Tuning a minibinder against an Actinomycetota carbonic anhydrase

The starting design is a helical minibinder of 63 residues, with no reliably predicted place on its target, a carbonic anhydrase from Actinomycetota. All structures and binding outcomes here are computed predictions, and none has been measured in the lab.

Target sequence: MSKPTPTTPVTPSSAEHQTTRFDLSPRDRPGSGGIEAAIERNRAFAAAGGHQNAVVFPSLRLFVITCLDPRLDPAHFLGLKLSDAVVVRNVGGRVSPEVINDVAFIGQIAENVLPDGPLFEVAVIHHTQCGAGALADATFRRAYAQRIGADESELRDHAVLDPVATVTSDVLRLRSAPAIPARVTVSGHVYDVVTGLVQTILPAGIPSPGVEQPRPSLADSTP

Starting binder: SEEEAARRFKRYFGRVMAEIVKVMRENGQSQELIDWAKEEEKKVKNTQEFLALLDELVARMRQ

Predicted complex (target, then binder):
């Protein structure tokens, strides 16, 4: 029928008073704003002994870097159990200097307790329809830069519009970082929020056949 | 088709190389190494060759 007429009032005169079609407001919840309900669930976790037998070194030798988007909890879409992996999450799942330092920190611990062989794999996972894409919009980016006191040009580079390209860039940042031990491997992946599937873009850097890699001598590798 | 897949690969490869050059500049890599990477990229015909180029590039960047 006729299109809603835009007016100064927010309610169109020709339709029912249901003007909110894609409401992002949280549903009404009985009780508090959230953390108290999660703490109540924690009591069941502890009573069931869910915390017992957890180990400090990740069982899968895995370090996941991914987006903080609530749809991308690695425990869910990768089926991780407690103690399976170290997980770092930020806007876009991007490899910043702070993330490099976190990987280097875990790398140093791993070197101290693993005298030889691989240390762990870092898996960088970007995703489709990432909210960090908002940093490609100049109006949003400039306002955000002012809010946090950041350099606008660095924020533009933080955007995730093409996760194949950005995850490749971030894998390279980790693989080329001098602070990260060579025994750390790095892979890159894209999670598709529509299909729920992870696609590997860059496997964990397995060397090409015939490429000889330096190995420390036993005398040099003694702690 | 395989020909269509190859054309799609080439389109994405140009964008990927631009991101690679950004990282090389962030790391203070020489223009000589950047130029080498761009010339080697022109020779890449498939994913396997691209992965091999990345491995060699990382080795040179860490020197």
């Amino acid at each position: 029928m006729s299109k809603p007429t835009p007016t100064t009032p927010v309610t169109p005169s020709s339709a029912e008073h249901q003007t909110t079609r894609f409401d992002l407001s949280p549903r009404d919840r009985p009780g508090s704003g959230g953390i108290e309900a999660a703490i109540e669930r924690n009591r069941a976790f502890a009573a069931a002994g869910g915390h017992q037998n957890a180990v400090v070194f990740p069982s899968l030798r895995l370090f996941v870097i991914t987006c903080l988007d609530p749809r991308l909890d690695p425990a869910h879409f990768l089926g991780l159990k407690l103690s399976d992996a170290v997980v770092v999450r930020n806007v876009g799942g991007r490899v910043s200097p702070e993330v490099i330092n976190d990987v280097a920190f875990i790398g140093q611990i791993a070197e101290n307790v693993l005298p030889d062989g691989p240390l762990f794999e870092v898996a960088v996972i970007h995703h489709t329809q990432c909210g960090a894409g908002a940093l490609a919009d100049a109006t949003f980016r400039r306002a955000y830069a002012q809010r946090i006191g950041a350099d606008e040009s660095e924020l533009r580079d933080h955007a995730v519009l093409d996760p194949v390209a950005t995850v490749t860039s971030d894998v390279l940042r980790l693989r080329s970082a001098p602070a990260i031990p060579a025994r750390v491997t790095v892979s890159g992946h894209v999670y598709d929020v529509v299909t729920g599937l992870v696609q590997t873009i860059l496997p964990a850097g397995i060397p090409s056949p015939g490429v000889e890699q330096p190995r420390p001598s036993l005398a040099d590798s003694t702690p | 088709s395989e020909e269509e897949a190859a054309r799609r690969f080439k389109r994405y490869f140009g964008r990927v190389m631009a991101e690679i050059v950004k990282v090389m500049r962030e790391n203070g890599q020489s223009q000589e190494l950047i130029d080498w990477a761009k010339e080697e990229e022109k020779k890449v015909k498939n994913t396997q060759e691209f992965l091999a180029l990345l491995d060699e590039l990382v080795a040179r960047m860490r020197q």

Residues numbered up to 63 below belong to the binder, and those from 100 upward belong to the target. Each round edits the best design so far and is compared with it.

Round 1. What does L51F, in the binder's third helix, do?

Result: Predicted binding is about the same. The design now takes a defined position, with F51 against target L202 and P203, but this hydrophobic contact brings no clear advantage. L51 stays.

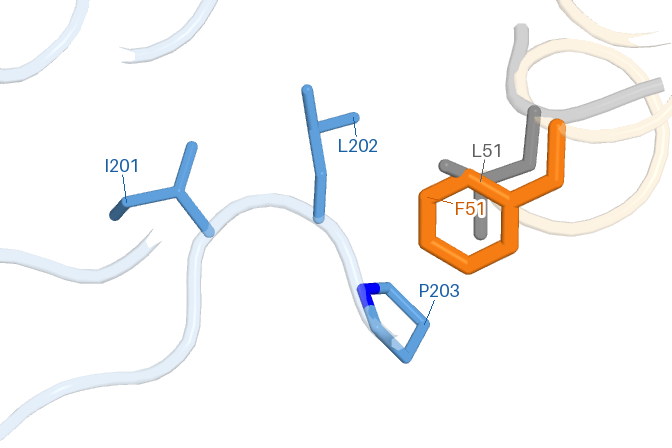
L51F near target I201, L202 and P203, with the old side chain gray, the new one orange and target residues blue. Each close-up shows one of several predicted models, with close polar atoms joined by dashes; some don't hold up in repeat predictions, and the text doesn't count them.

Round 2. How does V16Q, in the first helix, fare?

Result: The predicted effect is neutral. The longer, polar glutamine rests on target T168 and hydrogen bonds to it, yet the design ranks alongside the start, so V16 remains.

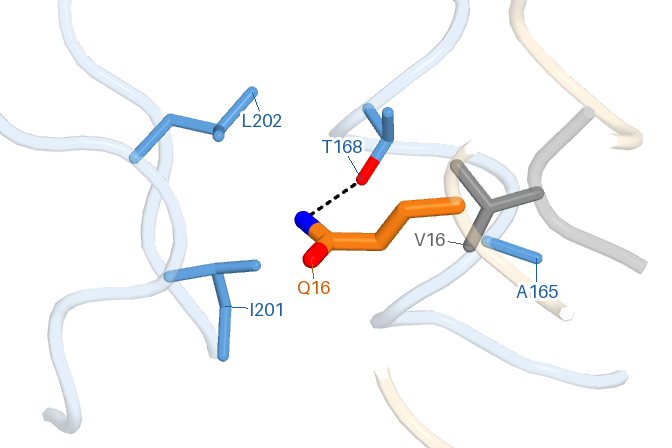
V16Q with target A165, T168, I201 and L202.

Round 3. What if E19L makes a charged position on the first helix hydrophobic?

Result: The edit is predicted to impair binding and is dropped. Neither version settles convincingly on the target, so contacts cannot explain the difference.

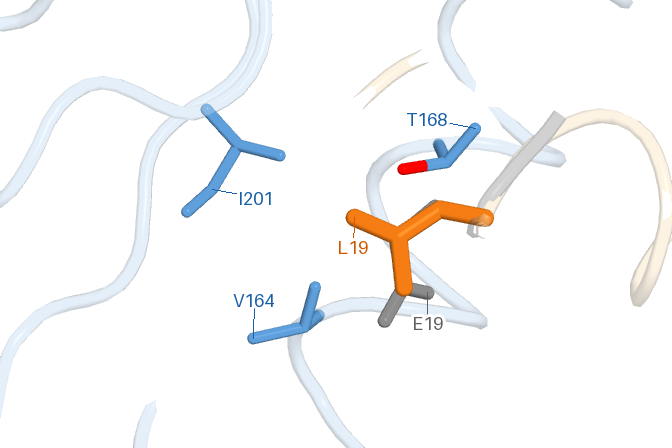
E19L near target V164, T168 and I201, with the old binder laid onto the new pose.

Round 4. What comes of Y12R, also in the first helix?

Result: This is expected to be a far stronger binder. With tyrosine the placement was uncertain; with arginine it is defined, although R12 only grazes target V164. The positive charge may suit the nearby acidic D162, but the slight contact alone does not explain so large a gain. Y12R is carried forward.

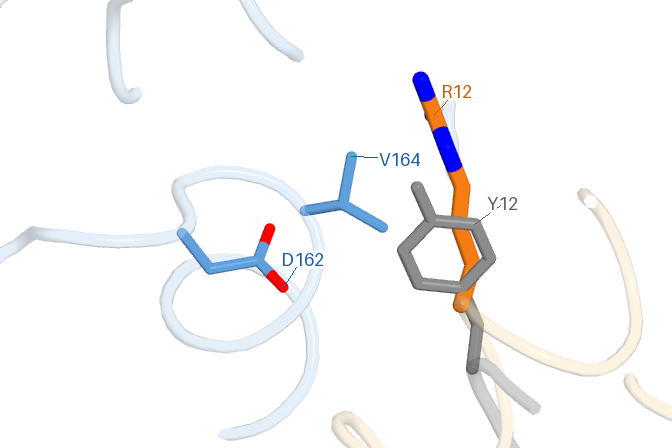
Y12R beside target D162 and V164.

Round 5. How does the first helix take the small, polar edit V23S?

Result: The predicted effect is negative, so valine stays. V23 nestles against target S169, L172 and R173, whereas serine offers only a hydrogen bond to R173. The binder shifts, gaining contacts with S169 but losing those of N27 and L51, and its E26 approaches the similarly negative D157. Valine's nonpolar bulk probably helps seat the helix.

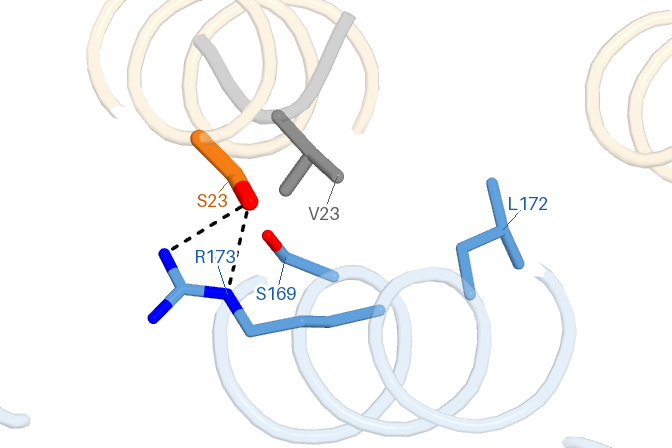
V23S with target S169, L172 and R173.

Round 6. What does an acid on the third helix, V58E, do?

Result: Predicted binding hardly changes. Valine touches target R175; glutamate adds a salt bridge to it and reaches L172. However, the binder moves, and R62 loses its hydrogen bonds to the backbone of R175 and A177. Gains and losses may cancel, and V58 is retained.

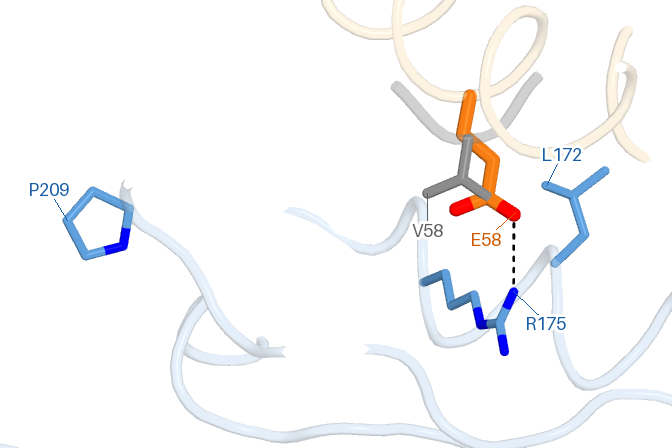
V58E with target L172, R175 and P209.

Round 7. What happens with K22L in the first helix?

Result: A weaker binder is expected. Lysine forms a salt bridge with target D157, while leucine merely leans on it. New contacts from R15 and E19 apparently do not repay the lost charge pair, so K22 stays.

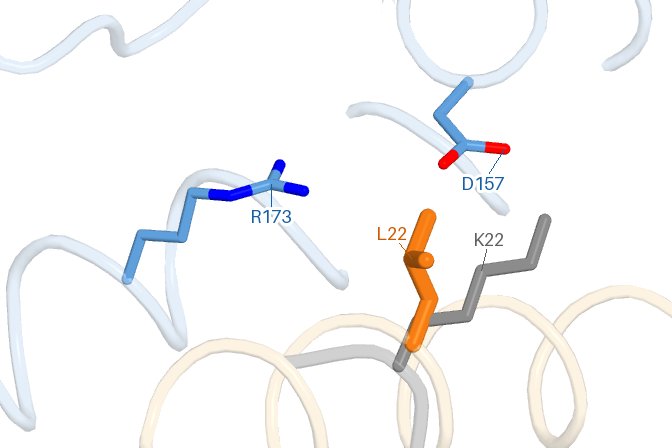
K22L near target D157 and R173.

Round 8. And E26I, one turn along that helix?

Result: The edit is predicted to impair binding severely and is set aside. E26 forms a salt bridge with target R173, which isoleucine cannot do, and the variant has no dependable placement. That pairing probably helps anchor the binder.

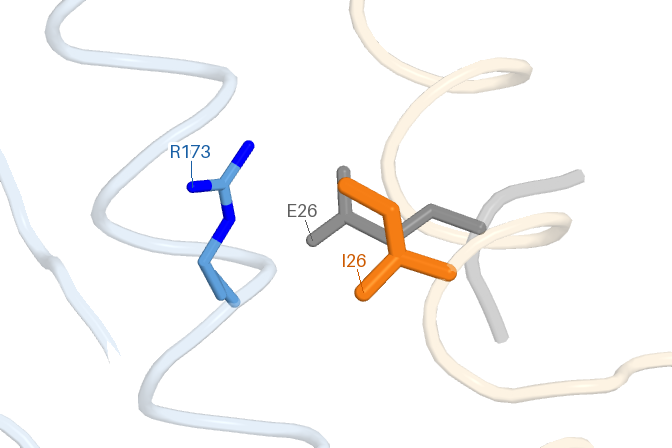
E26I beside target R173.

Round 9. What do D55V and M61F do together on the third helix?

Result: The predicted effect is strongly negative, and neither is kept. Beforehand, D55 has no consistent partner and M61 lies against target L172 and S176; afterward, the whole binder's position is uncertain. The rigid ring may fit poorly, or the lost charge may matter, but the two edits cannot be separated.

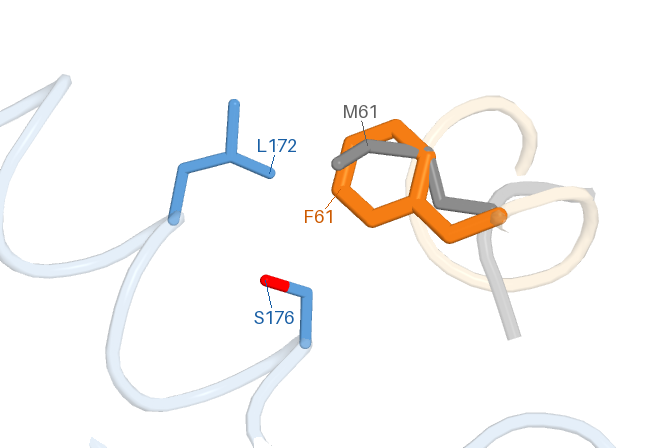
M61F near target L172 and S176, with the variant laid onto the earlier design's pose.

Round 10. What does a charge at position 23, V23D, bring?

Result: The variant is expected to be a much weaker binder, so V23 remains. Aspartate trades valine's packing on target S169, L172 and R173 for a salt bridge to R173. As with serine, the binder shifts, N27 and L51 lose their contacts, and E26 nears D157. The bridge seems a poor substitute for a snug fit.

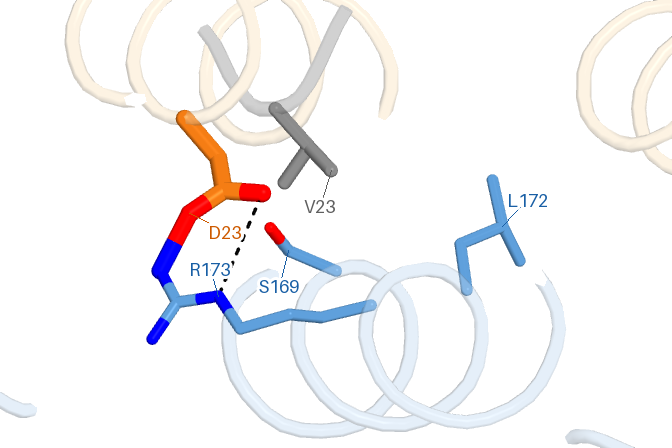
V23D with target S169, L172 and R173.

Round 11. How does L54F, in the third helix, compare?

Result: The edit is predicted to improve binding. Leucine reaches only target L202, while phenylalanine also meets T168, V171, L172 and R175. The larger ring appears to fill a largely nonpolar space between the target's helix and strand. L54F joins Y12R in the best design so far.

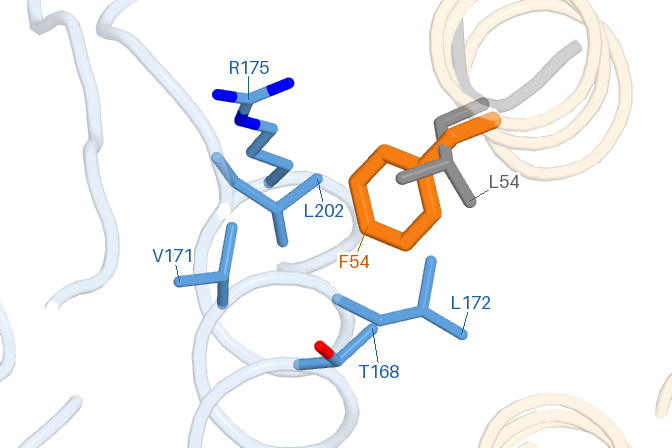
L54F among target T168, V171, L172, R175 and L202.

Round 12. What about M61S, near the end of the third helix?

Result: Its predicted effect is negative, and methionine is retained. M61 covers target L172, whereas the short serine only brushes S176. Binder L57 picks up a contact with L172, seemingly without replacing what the long, flexible side chain supplied.

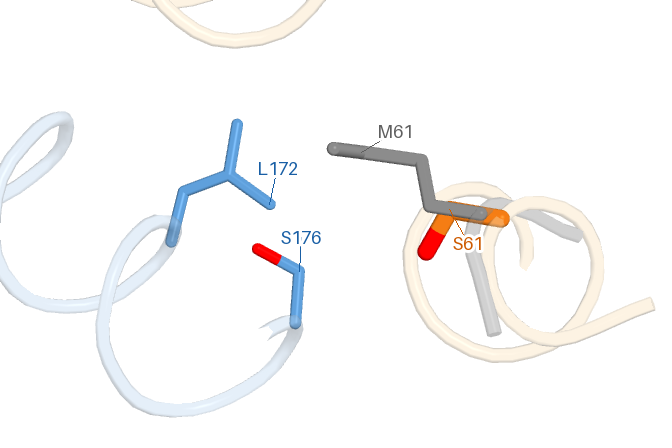
M61S beside target L172 and S176.

Round 13. What if F54I swaps the ring for a branched side chain?

Result: A far weaker binder is expected, so F54 stays. Isoleucine loses touch with target T168, V171 and L172 and only skims R175 and L202, while binder I20 comes off T168. Together with the leucine comparison, this suggests the site needs size and shape as well as hydrophobicity.

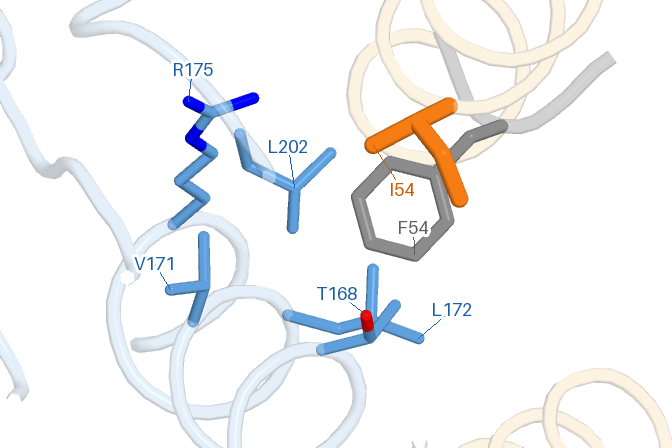
F54I among target T168, V171, L172, R175 and L202.

Round 14. How does the first helix respond to V16L?

Result: This edit is predicted to impair binding and is not kept. Both side chains contact target V164, A165 and T168, but with leucine the binder shifts and I20 leaves T168. The extra bulk may nudge the helix aside, although glutamine was neutral here in the starting design.

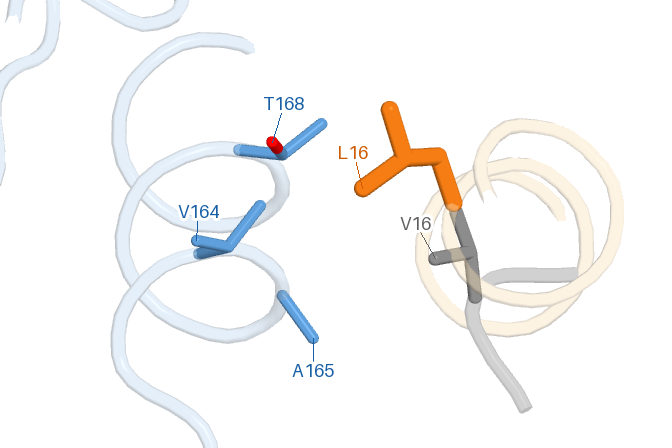
V16L with target V164, A165 and T168.

Round 15. What does R8Q do, early in the first helix?

Result: Predicted binding is essentially unchanged. Neither side chain has a lasting contact with the target, which probably explains why the charge matters little. R8 remains.

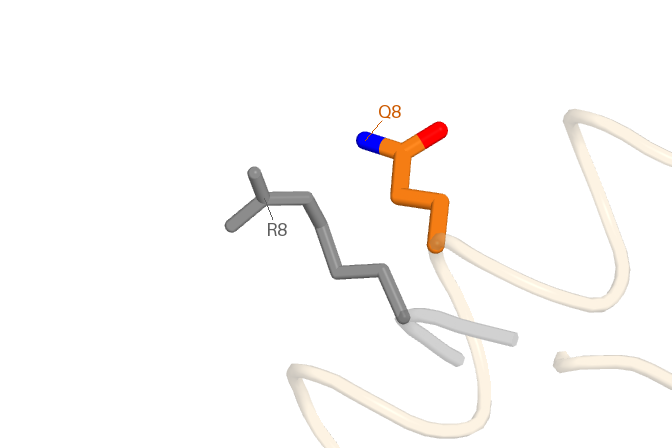
R8Q with the old binder laid onto the new pose and no target residue close enough to draw.

Round 16. What follows from pairing F13L and N27Y in the first helix?

Result: Together they are predicted to improve binding greatly, and both are carried forward. N27 hydrogen bonds to target S176; tyrosine instead lies across R173 and S176 and hydrogen bonds to the R173 backbone. Position 13 has no regular target partner before or after. Elsewhere, F9 gains contact with L218, and R12 forms a salt bridge with D162. Tyrosine is the more visible change, but L13 could act indirectly, so the credit belongs to the pair.

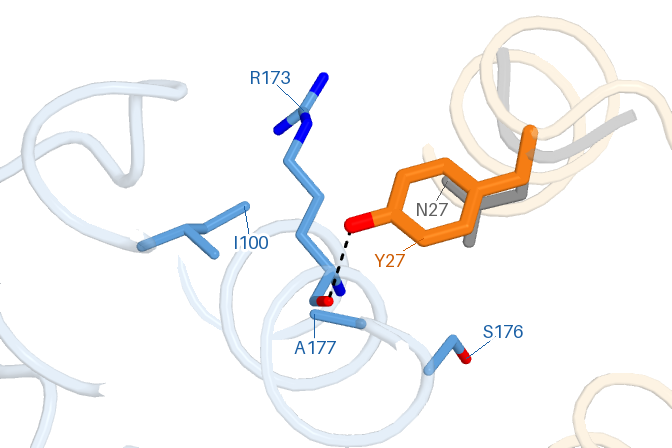
N27Y with target I100, R173, S176 and A177.

Round 17. How does a longer acid at position 23, V23E, fare?

Result: The predicted effect is sharply negative, and valine stays. Glutamate touches target R173 and forms a salt bridge with it, but gives up S169 and L172. Meanwhile, E26 loses its own bridge to R173 and sits near D157, and Y27 loses its hydrogen bond. The new acid appears to compete for an arginine that was already paired.

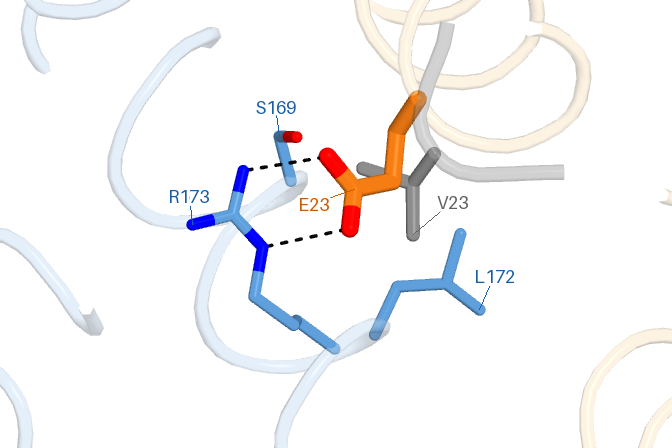
V23E with target S169, L172 and R173.

The best design overall comes from round 16. It carries Y12R, F13L, N27Y and L54F, has a confidently modelled interface, and is expected to be a far stronger binder than the start.

Final binder: SEEEAARRFKRRLGRVMAEIVKVMREYGQSQELIDWAKEEEKKVKNTQEFLALFDELVARMRQ

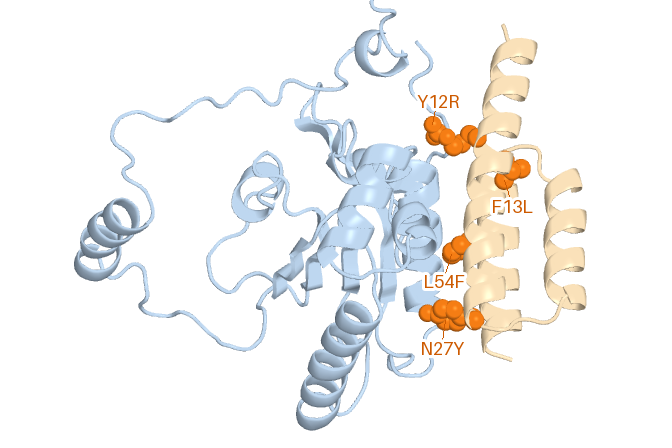
The final complex, with the target pale blue, the binder pale orange and side chains that differ from the start as orange spheres.

The predictions favor a binder that lays its first and third helices over the target helix running from V164 to S176, with nonpolar side chains at the center. That means an aromatic ring at 54 reaching across to L202, compact valines at 16 and 23, and methionine at 61 against L172. In the final model, binder I20 and F50 add packing on T168, while F9, T47 and L51 meet the target loop from P216 to L218.

Around this core, the predictions favor complementary charges: arginine at 12 for target D162 and D220, lysine at 22 for D157, and glutamate at 26 for R173. Tyrosine at 27, tested only alongside leucine at 13, adds packing and a hydrogen bond at R173.

They disfavor serine or an acid at 23, leucine at 16, smaller side chains at 54 or 61, and hydrophobic replacements for the charges at 19, 22 and 26. On this surface, an added salt bridge brings no predicted benefit where it costs existing packing or hydrogen bonds.